# Designing a nanobody against an ArsR-family protein

The target is a putative ArsR-family transcriptional regulator from Micrococcales.

Target sequence: MIESRTDDARHGALAAPARRALLALLQGSPDAASAAELAAGLGLHVTTVRFHLEQLEHAGLVRRSVERSGRRGRPAVRYRSVEADLVAARSEMIDALADVAAAGGPAPADEARRAGERWGASVDVPPGDALELTTHVLTRLGFEPEPAGDRLDLRGCPFRAAARRNQQVVCQIHLGLARAVAARADDGASVDVQLLPFVEPTLCQLTLTPTRSTP

Starting nanobody, numbered sequentially: QVQLQESGGGLVQAGGSLRLSCAASGSISSIFLMGWYRQAPGKEREFVAGIFKVGFPNYADSVKGRFTISRDNAKNTVYLQMNSLKPEDTAVYYCAVALRWTKGNVFADPGGMDYWGQGTQVTVSS

The predicted pose of the binder on its target:
């Protein structure tokens, strides 16, 4: 019952294009925004924006907070996307779990890579070569891989913040995953998989190179 | 990084039509706004039209009713249909995308755009 009414309110709140645009602005901002800022952002009157924000808040899509400015003492009402806050909370949990893993035992990178290998052994993969299989799996996980020869450019890493914080855990899990997926390919025995994290601030690279000698 | 590929510019007589296209590639999942700006010789770059991933097209007053922006999310491509073209529409047209909002008007402020195309020339003869 309660979940059904919430779904109806969400559908109604998102019917208006202006309300969808307001939500997009809030999701595209790292900080909370006032109704005046949102109105300026879309070129709308502030009263129109306040009406739409009330609809979004009622639907549970937007949360308000009251901030006291040190300059004039008058409280300012600001808004945030509920979904963006939930994404941030999940990222914080991933960071905390990665911290625990990084502190666990003498070889956390090896443990993380082995966990990734177990993961890669269990995922569904199509038949094909190592590049096709790894591209398929990484696409499904949200990495946005782009082929460049024997390399995949990974520009969409959904775990980037956690990887910066705990590179030896997060990136090693993904290396293990990629190696296990590639090993299941038709050419898997002939391919060496390496992960180059953060070759640019928002770019990681996975390389799939021929092995130097026959095993 | 986002790469933008523009096409569709050219020479047209007044009253004619053109359709511009801009395809985005790279880190496209973070794009929330795509749009078109133009720059005529001796003038500052000005907003033409923009559209969010979720819809909500917006137009400069000078083109409203004549130009239509649309977006094909499956192809990550934005289109600008330009009808009833006038000589004052002559300019280099730039595709632009924003990944985040910087608290200004997203449509009027070119400084809020994160990536730009190379531009395509539109020339409207009288």

All structures and binding outcomes here are computed predictions, not laboratory measurements.

## CDR2 and its neighbouring loops

What happens with isoleucine in place of Val54, arginine in place of Asn58 and leucine in place of Arg100? The nanobody's Val54 packs and hydrogen-bonds against the target's helical Arg20; the other two only graze the target.

Prediction: The variant ranks far worse than the start. No reliable pose emerges, so the cause is unclear.

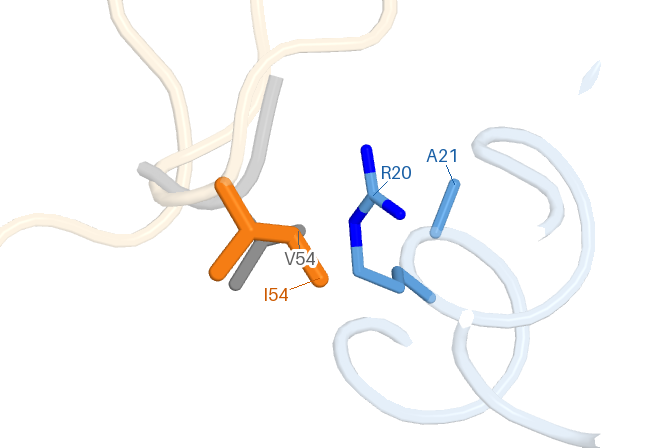
Isoleucine in place of Val54, overlaid on the earlier pose near Arg20 and Ala21, with old side chains gray, new ones orange and target residues blue. The close-ups each come from a single predicted structure, whose polar contacts are dashed; a bond that most other predictions lack is treated as absent in the text.

How about leucine in place of Phe52, proline in place of Asn105 and phenylalanine in place of Val106? Phe52 touches target Ala21, Leu25 and Leu42, while the CDR3 pair hydrogen-bond to the backbone of target Ala40 and Gly41.

Prediction: This ranks better and becomes the running best. Leu52 keeps Ala21, Phe106 lies against Gly41, and binder Val54 shifts from target Arg20 to Ala24. Nonpolar packing may outweigh the lost hydrogen bonds.

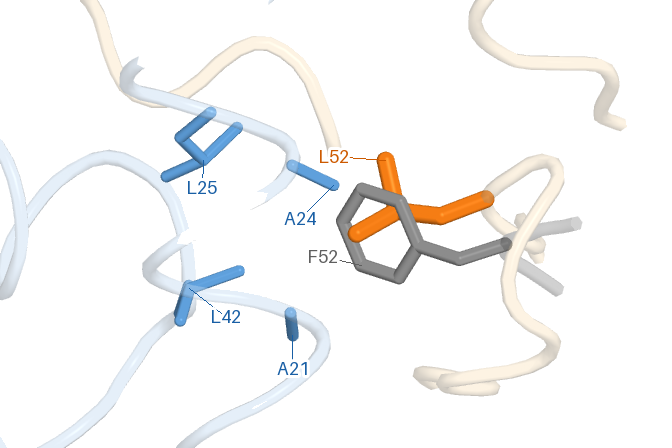
Leucine in place of Phe52, with target Ala21, Ala24, Leu25 and Leu42.

Do we gain from glycine in place of Ser27, glutamate in place of Leu52 and leucine in place of Phe106? Ser27 brushes target Arg155; the others rest on target Ala21 and Gly41.

Prediction: The modelled interaction gets weaker. Gly27 and Leu106 form backbone hydrogen bonds, but Glu52 hardly reaches the target's alanines, which probably make poor company for a charge.

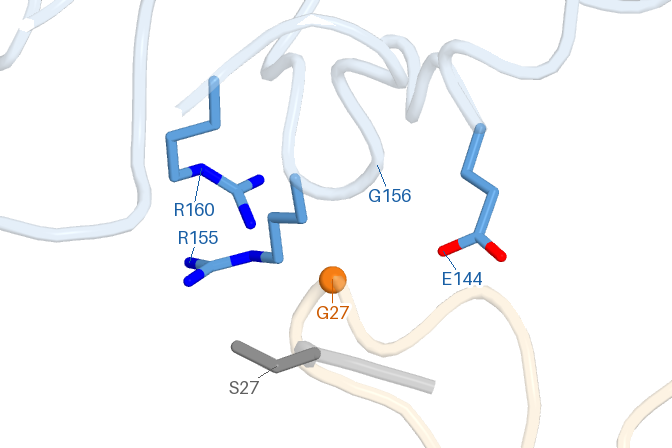
Glycine in place of Ser27, old binder overlaid on the new pose, near target Glu144, Arg155, Gly156 and Arg160.

## CDR1 and the helix around Ala24

What follows from asparagine in place of Gly26, isoleucine in place of Phe32 and aspartate in place of Arg100? Phe32 covers target Ala24, Leu25 and Gly28; the others make glancing contacts.

Prediction: The design ranks far lower, with no trustworthy pose. As in the first trial, Arg100 is gone, so its charge might matter.

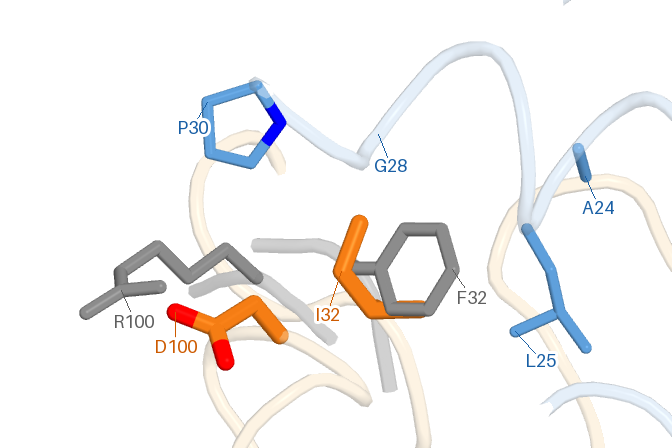
Isoleucine in place of Phe32 and aspartate in place of Arg100, near target Ala24, Leu25, Gly28 and Pro30.

And leucine in place of Phe32, threonine in place of Ala108 and arginine in place of Gly111? Only Phe32, on that same helix, touches the target steadily.

Prediction: The combination is predicted to be advantageous and is carried forward. Leu32 touches just Ala24, and binder Val54 regains target Arg20. Thr108 and Arg111 make no lasting contact. The smaller leucine may let neighbouring loops settle.

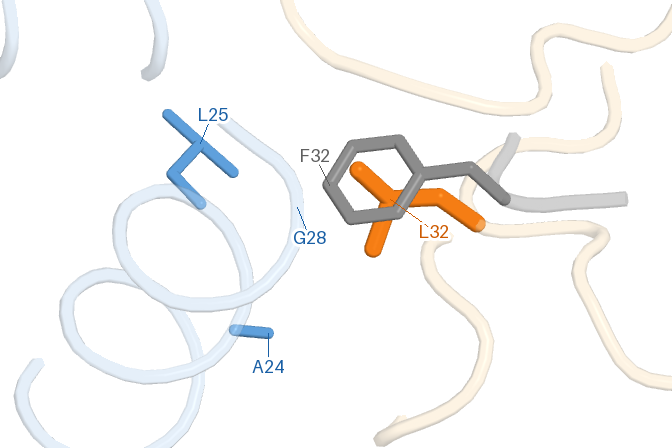
Leucine in place of Phe32, with target Ala24, Leu25 and Gly28.

What of alanine in place of Ser27, isoleucine in place of Leu52 and aspartate in place of Phe106? Ser27 skims target Arg155, Leu52 now meets target Ala21 and Leu25, and Phe106 meets Leu25 and Gly41.

Prediction: This is predicted to bind far worse. Ala27 loses contact, Ile52 keeps only Ala21, and Asp106 moves to target Ala40. Uncovering the hydrophobic Leu25 is a plausible cost.

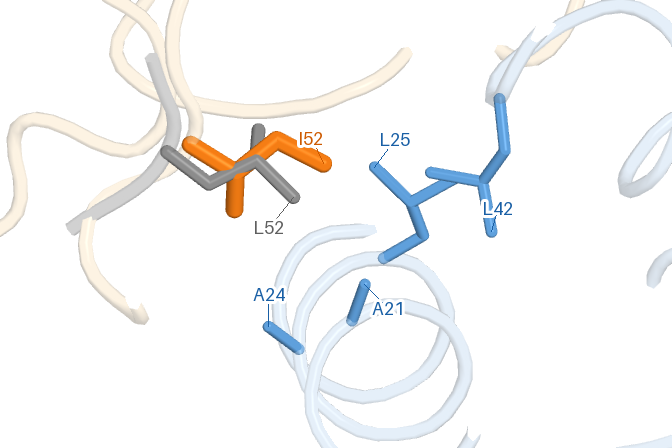
Isoleucine in place of Leu52, with target Ala21, Ala24, Leu25 and Leu42.

Suppose we put phenylalanine in place of Leu32, aspartate in place of Pro105 and serine in place of Gly112? Leu32 touches target Ala24, Pro105 grazes target Ala40 and Gly41, and Gly112 has no steady partner.

Prediction: The ranking falls sharply. Phe32 reaches Leu25, but binder Leu52 loses it, and binder Ser29 and Trp101 lose hydrogen bonds. The ring may crowd its neighbours, or Asp105 may unsettle CDR3.

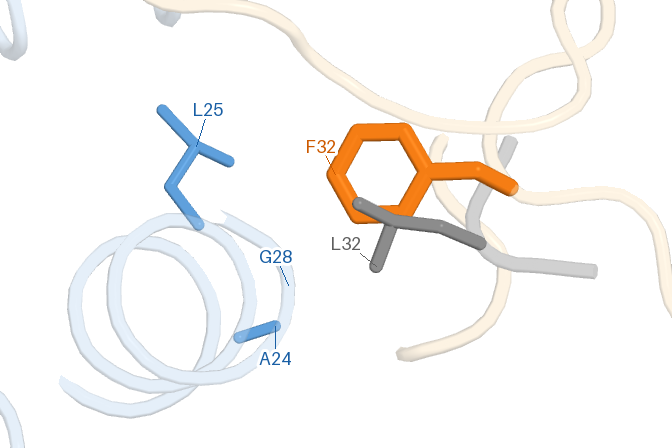
Phenylalanine in place of Leu32, with target Ala24, Leu25 and Gly28.

## CDR2, CDR3 and the surface around Gly41

What comes of asparagine in place of Lys53, threonine in place of Pro57 and asparagine in place of Asp109? None of the old residues holds a steady target contact.

Prediction: The variant ranks higher and becomes the running best. Of the new residues, only Asn53 even brushes the target, at Ala24. Binder Gly104 takes over Phe106's backbone bond to target Gly41, and Pro105 settles on target Ala40, suggesting an indirect effect on loop shape.

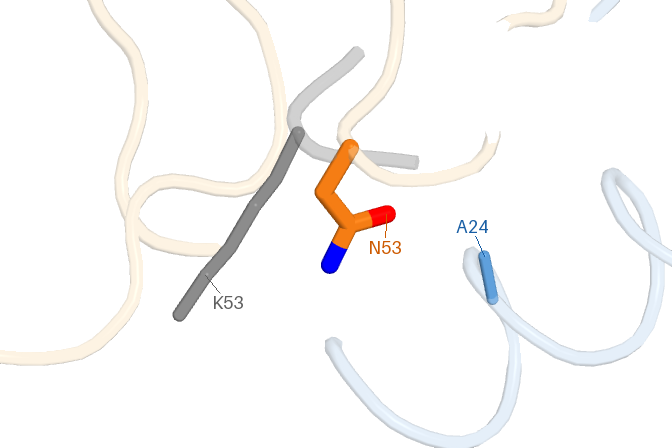
Asparagine in place of Lys53, beside target Ala24.

How does CDR3 respond to leucine in place of Trp101, histidine in place of Lys103 and lysine in place of Phe107? Trp101 spans target Leu25, Ala33, Glu37, Leu38 and Gly41. Lys103 lies along Ala33 and Glu37, and Phe107 on target Leu42.

Prediction: The mutations are predicted to be severely damaging. No dependable pose remains, probably because so much nonpolar contact goes at once.

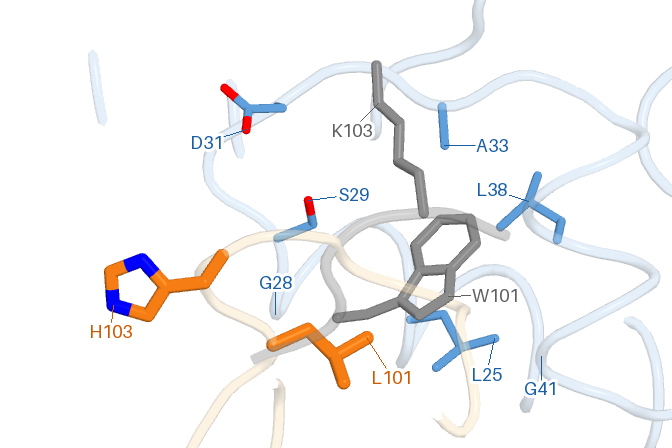
Leucine in place of Trp101 and histidine in place of Lys103, near target Leu25, Gly28, Ala33, Leu38 and Gly41.

What about tyrosine in place of Ser29, glutamine in place of Phe56 and serine in place of Gly104? Ser29 grazes target Glu144, Phe56 covers target Ala18, Ala21 and Leu42, and Gly104 bonds to target Gly41.

Prediction: This ranks far worse. Tyr29 touches only lightly, Gln56 retains just Ala21, and Ser104 loses the backbone bond. Polar glutamine likely covers this hydrophobic patch poorly.

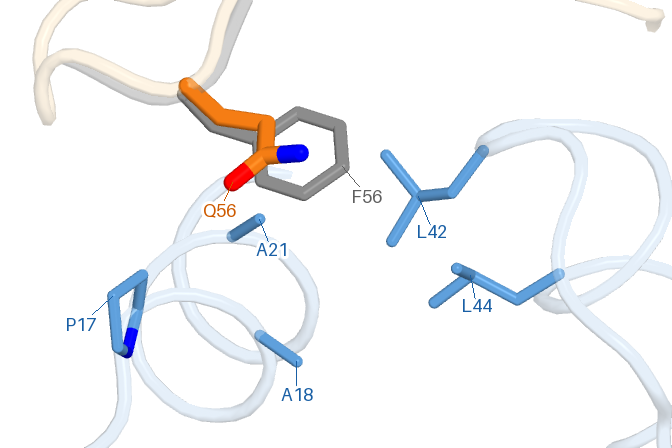
Glutamine in place of Phe56, with target Pro17, Ala18, Ala21, Leu42 and Leu44.

Where do phenylalanine in place of Leu32, lysine in place of Arg100 and valine in place of Phe106 lead? The old residues meet target Ala24, Gly28 (lightly), and Leu25 with Gly41, respectively.

Prediction: The design ranks lower. Phe32 adds Leu25, Lys100 still skims Gly28, and Val106 keeps its partners, taking the Gly41 bond from binder Gly104. Binder Lys103 gains a salt bridge to target Glu37, but Asn58 and Pro105 lose contacts, so the loops may sit less snugly.

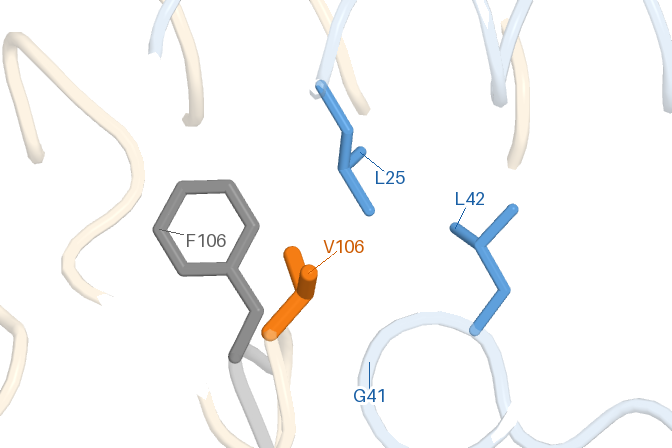
Valine in place of Phe106, with target Leu25, Gly41 and Leu42.

What if we try tyrosine in place of Leu32, leucine in place of Phe56 and proline in place of Arg100? These positions touch target Ala24, the patch around Ala21 and, faintly, Gly28.

Prediction: Predicted binding is far worse, and the pose is unresolved. Proline could distort CDR3, though any of these mutations might be responsible.

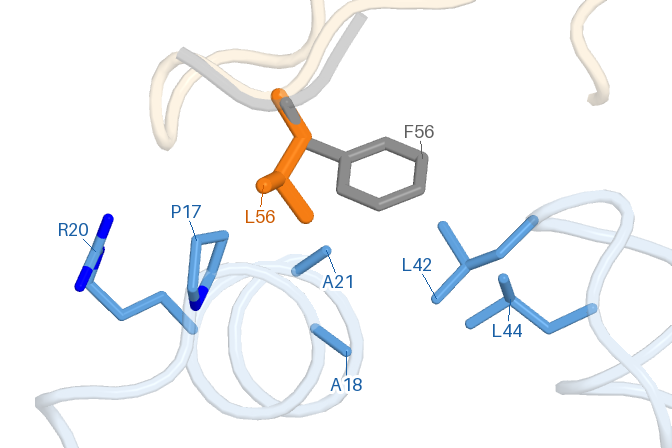
Leucine in place of Phe56, overlaid on the earlier pose near target Pro17, Ala18, Arg20, Ala21, Leu42 and Leu44.

## CDR3 and the rim of the site

How would tyrosine in place of Gly26, tyrosine in place of Asn58 and threonine in place of Phe106 fare? Gly26 has no steady partner, Asn58 hydrogen-bonds to target Leu42's backbone, and Phe106 covers target Leu25 and Gly41.

Prediction: The variant ranks worse. The tyrosines pack on target Arg155 and Gly43, but the hydrogen bond goes and the small, polar Thr106 leaves Leu25. The added packing apparently cannot compensate.

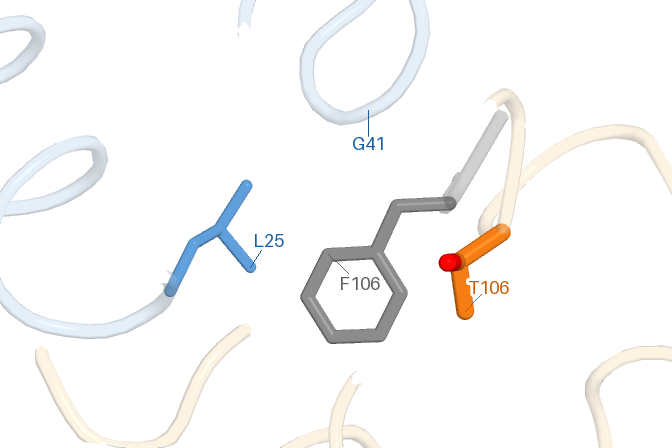
Threonine in place of Phe106, with target Leu25 and Gly41.

What do proline in place of Ser29, arginine in place of Pro105 and tyrosine in place of Phe106 do? Ser29 brushes target Glu144, Pro105 rests on target Ala40, and Phe106 on Leu25 and Gly41.

Prediction: The modelled interaction weakens. Pro29 and Arg105 contribute little contact, and Tyr106 trades Leu25 for Ala40. Binder Trp101 and Lys103 lose hydrogen bonds, suggesting that CDR3 has shifted.

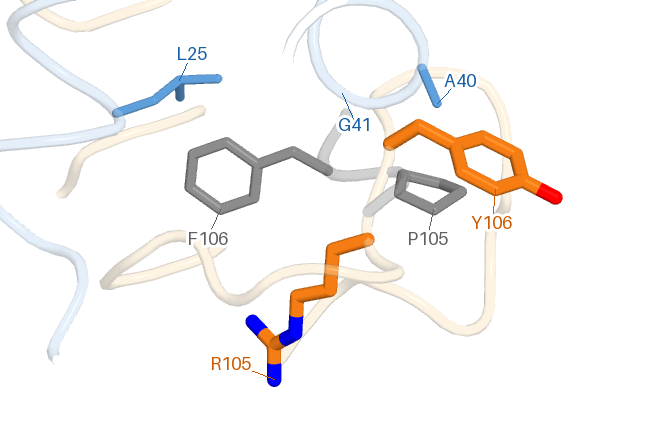
Tyrosine in place of Phe106 and arginine in place of Pro105, near target Leu25, Ala40 and Gly41.

And asparagine in place of Trp101, lysine in place of Gly104 and aspartate in place of Pro105? Trp101 reaches from target Leu25 to Leu38, while the other two hold target Gly41 and Ala40.

Prediction: This ranks far lower. Asn101 keeps Leu25 and hydrogen-bonds to target Ser29 but abandons Ala33, Glu37, Leu38 and Gly41. Lys104 and Asp105 make only slight contact, and binder Lys103 lets go. A small amide probably cannot replace the broad ring.

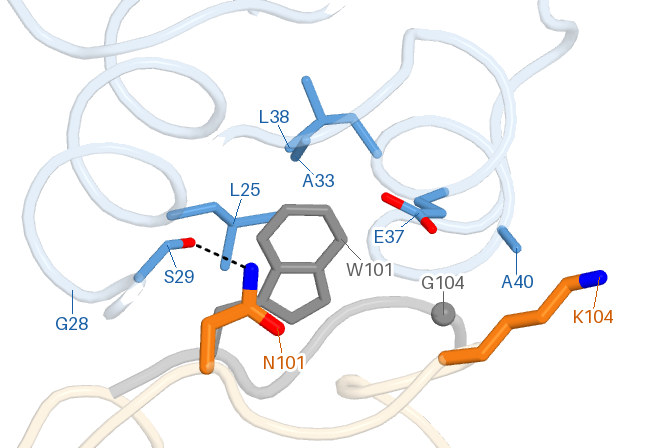
Asparagine in place of Trp101 and lysine in place of Gly104, near target Leu25, Ala33, Glu37, Leu38 and Ala40.

What results from arginine in place of Ser27, tryptophan in place of Phe56 and isoleucine in place of Phe106? Ser27 now rests on target Arg155, Phe56 on the Ala21 patch, and Phe106 on Leu25 and Gly41.

Prediction: The set is predicted to be tolerated, ranking about level, so the running best stays. Trp56 trades target Leu42 for Pro17 and Leu44, and Ile106 bonds to Gly41's backbone, while Arg27 approaches the like charge of target Arg160. Gains and losses may cancel.

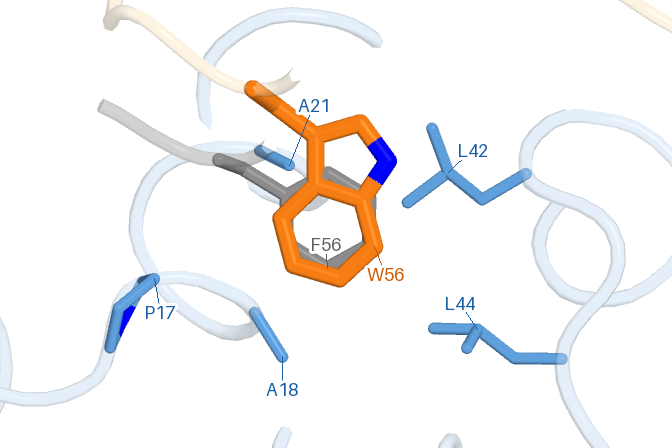
Tryptophan in place of Phe56, with target Pro17, Ala18, Ala21, Leu42 and Leu44.

## What the target wants

The overall best design combines the mutations of the second, fifth and eighth trials. It ranks far better than the start, with moderate confidence in its predicted interface.

Final nanobody: QVQLQESGGGLVQAGGSLRLSCAASGSISSILLMGWYRQAPGKEREFVAGILNVGFTNYADSVKGRFTISRDNAKNTVYLQMNSLKPEDTAVYYCAVALRWTKGPFFTNPRGMDYWGQGTQVTVSS

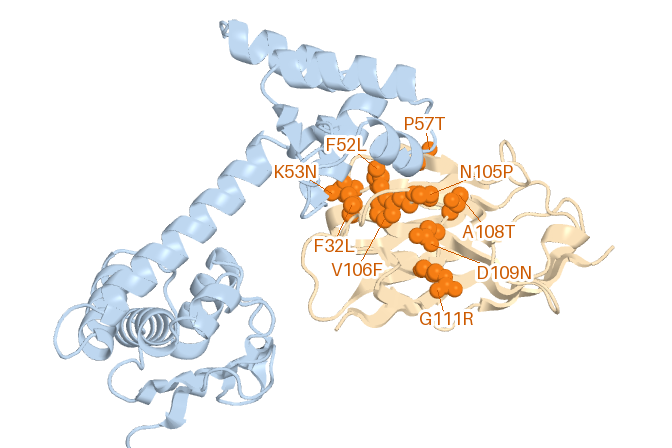
The final complex, target pale blue and binder pale orange, with side chains that differ from the start as orange spheres.

Since mutations always came in groups, single-position preferences are inferences. The predictions favor nonpolar cover for the target's two helices, from Ala18 to Gly28 and Glu37 to Leu42. On the binder, that means tryptophan at 101, an aromatic ring at 56, leucines at 32 and 52, valine at 54 and phenylalanines at 106 and 107, with isoleucine a possible alternative at 106. They also favor Gly104 and Pro105 against the target's Gly41 and Ala40, and Asn58 and Lys103 for hydrogen bonds to its backbone.

They disfavor charged or polar side chains at binder positions 52, 56 and 106, charges at 104 and 105, a smaller residue at 101 and a ring at 32. Arg100 is best kept despite its slight contact, since every variant without a positive charge there lacks a reliable pose.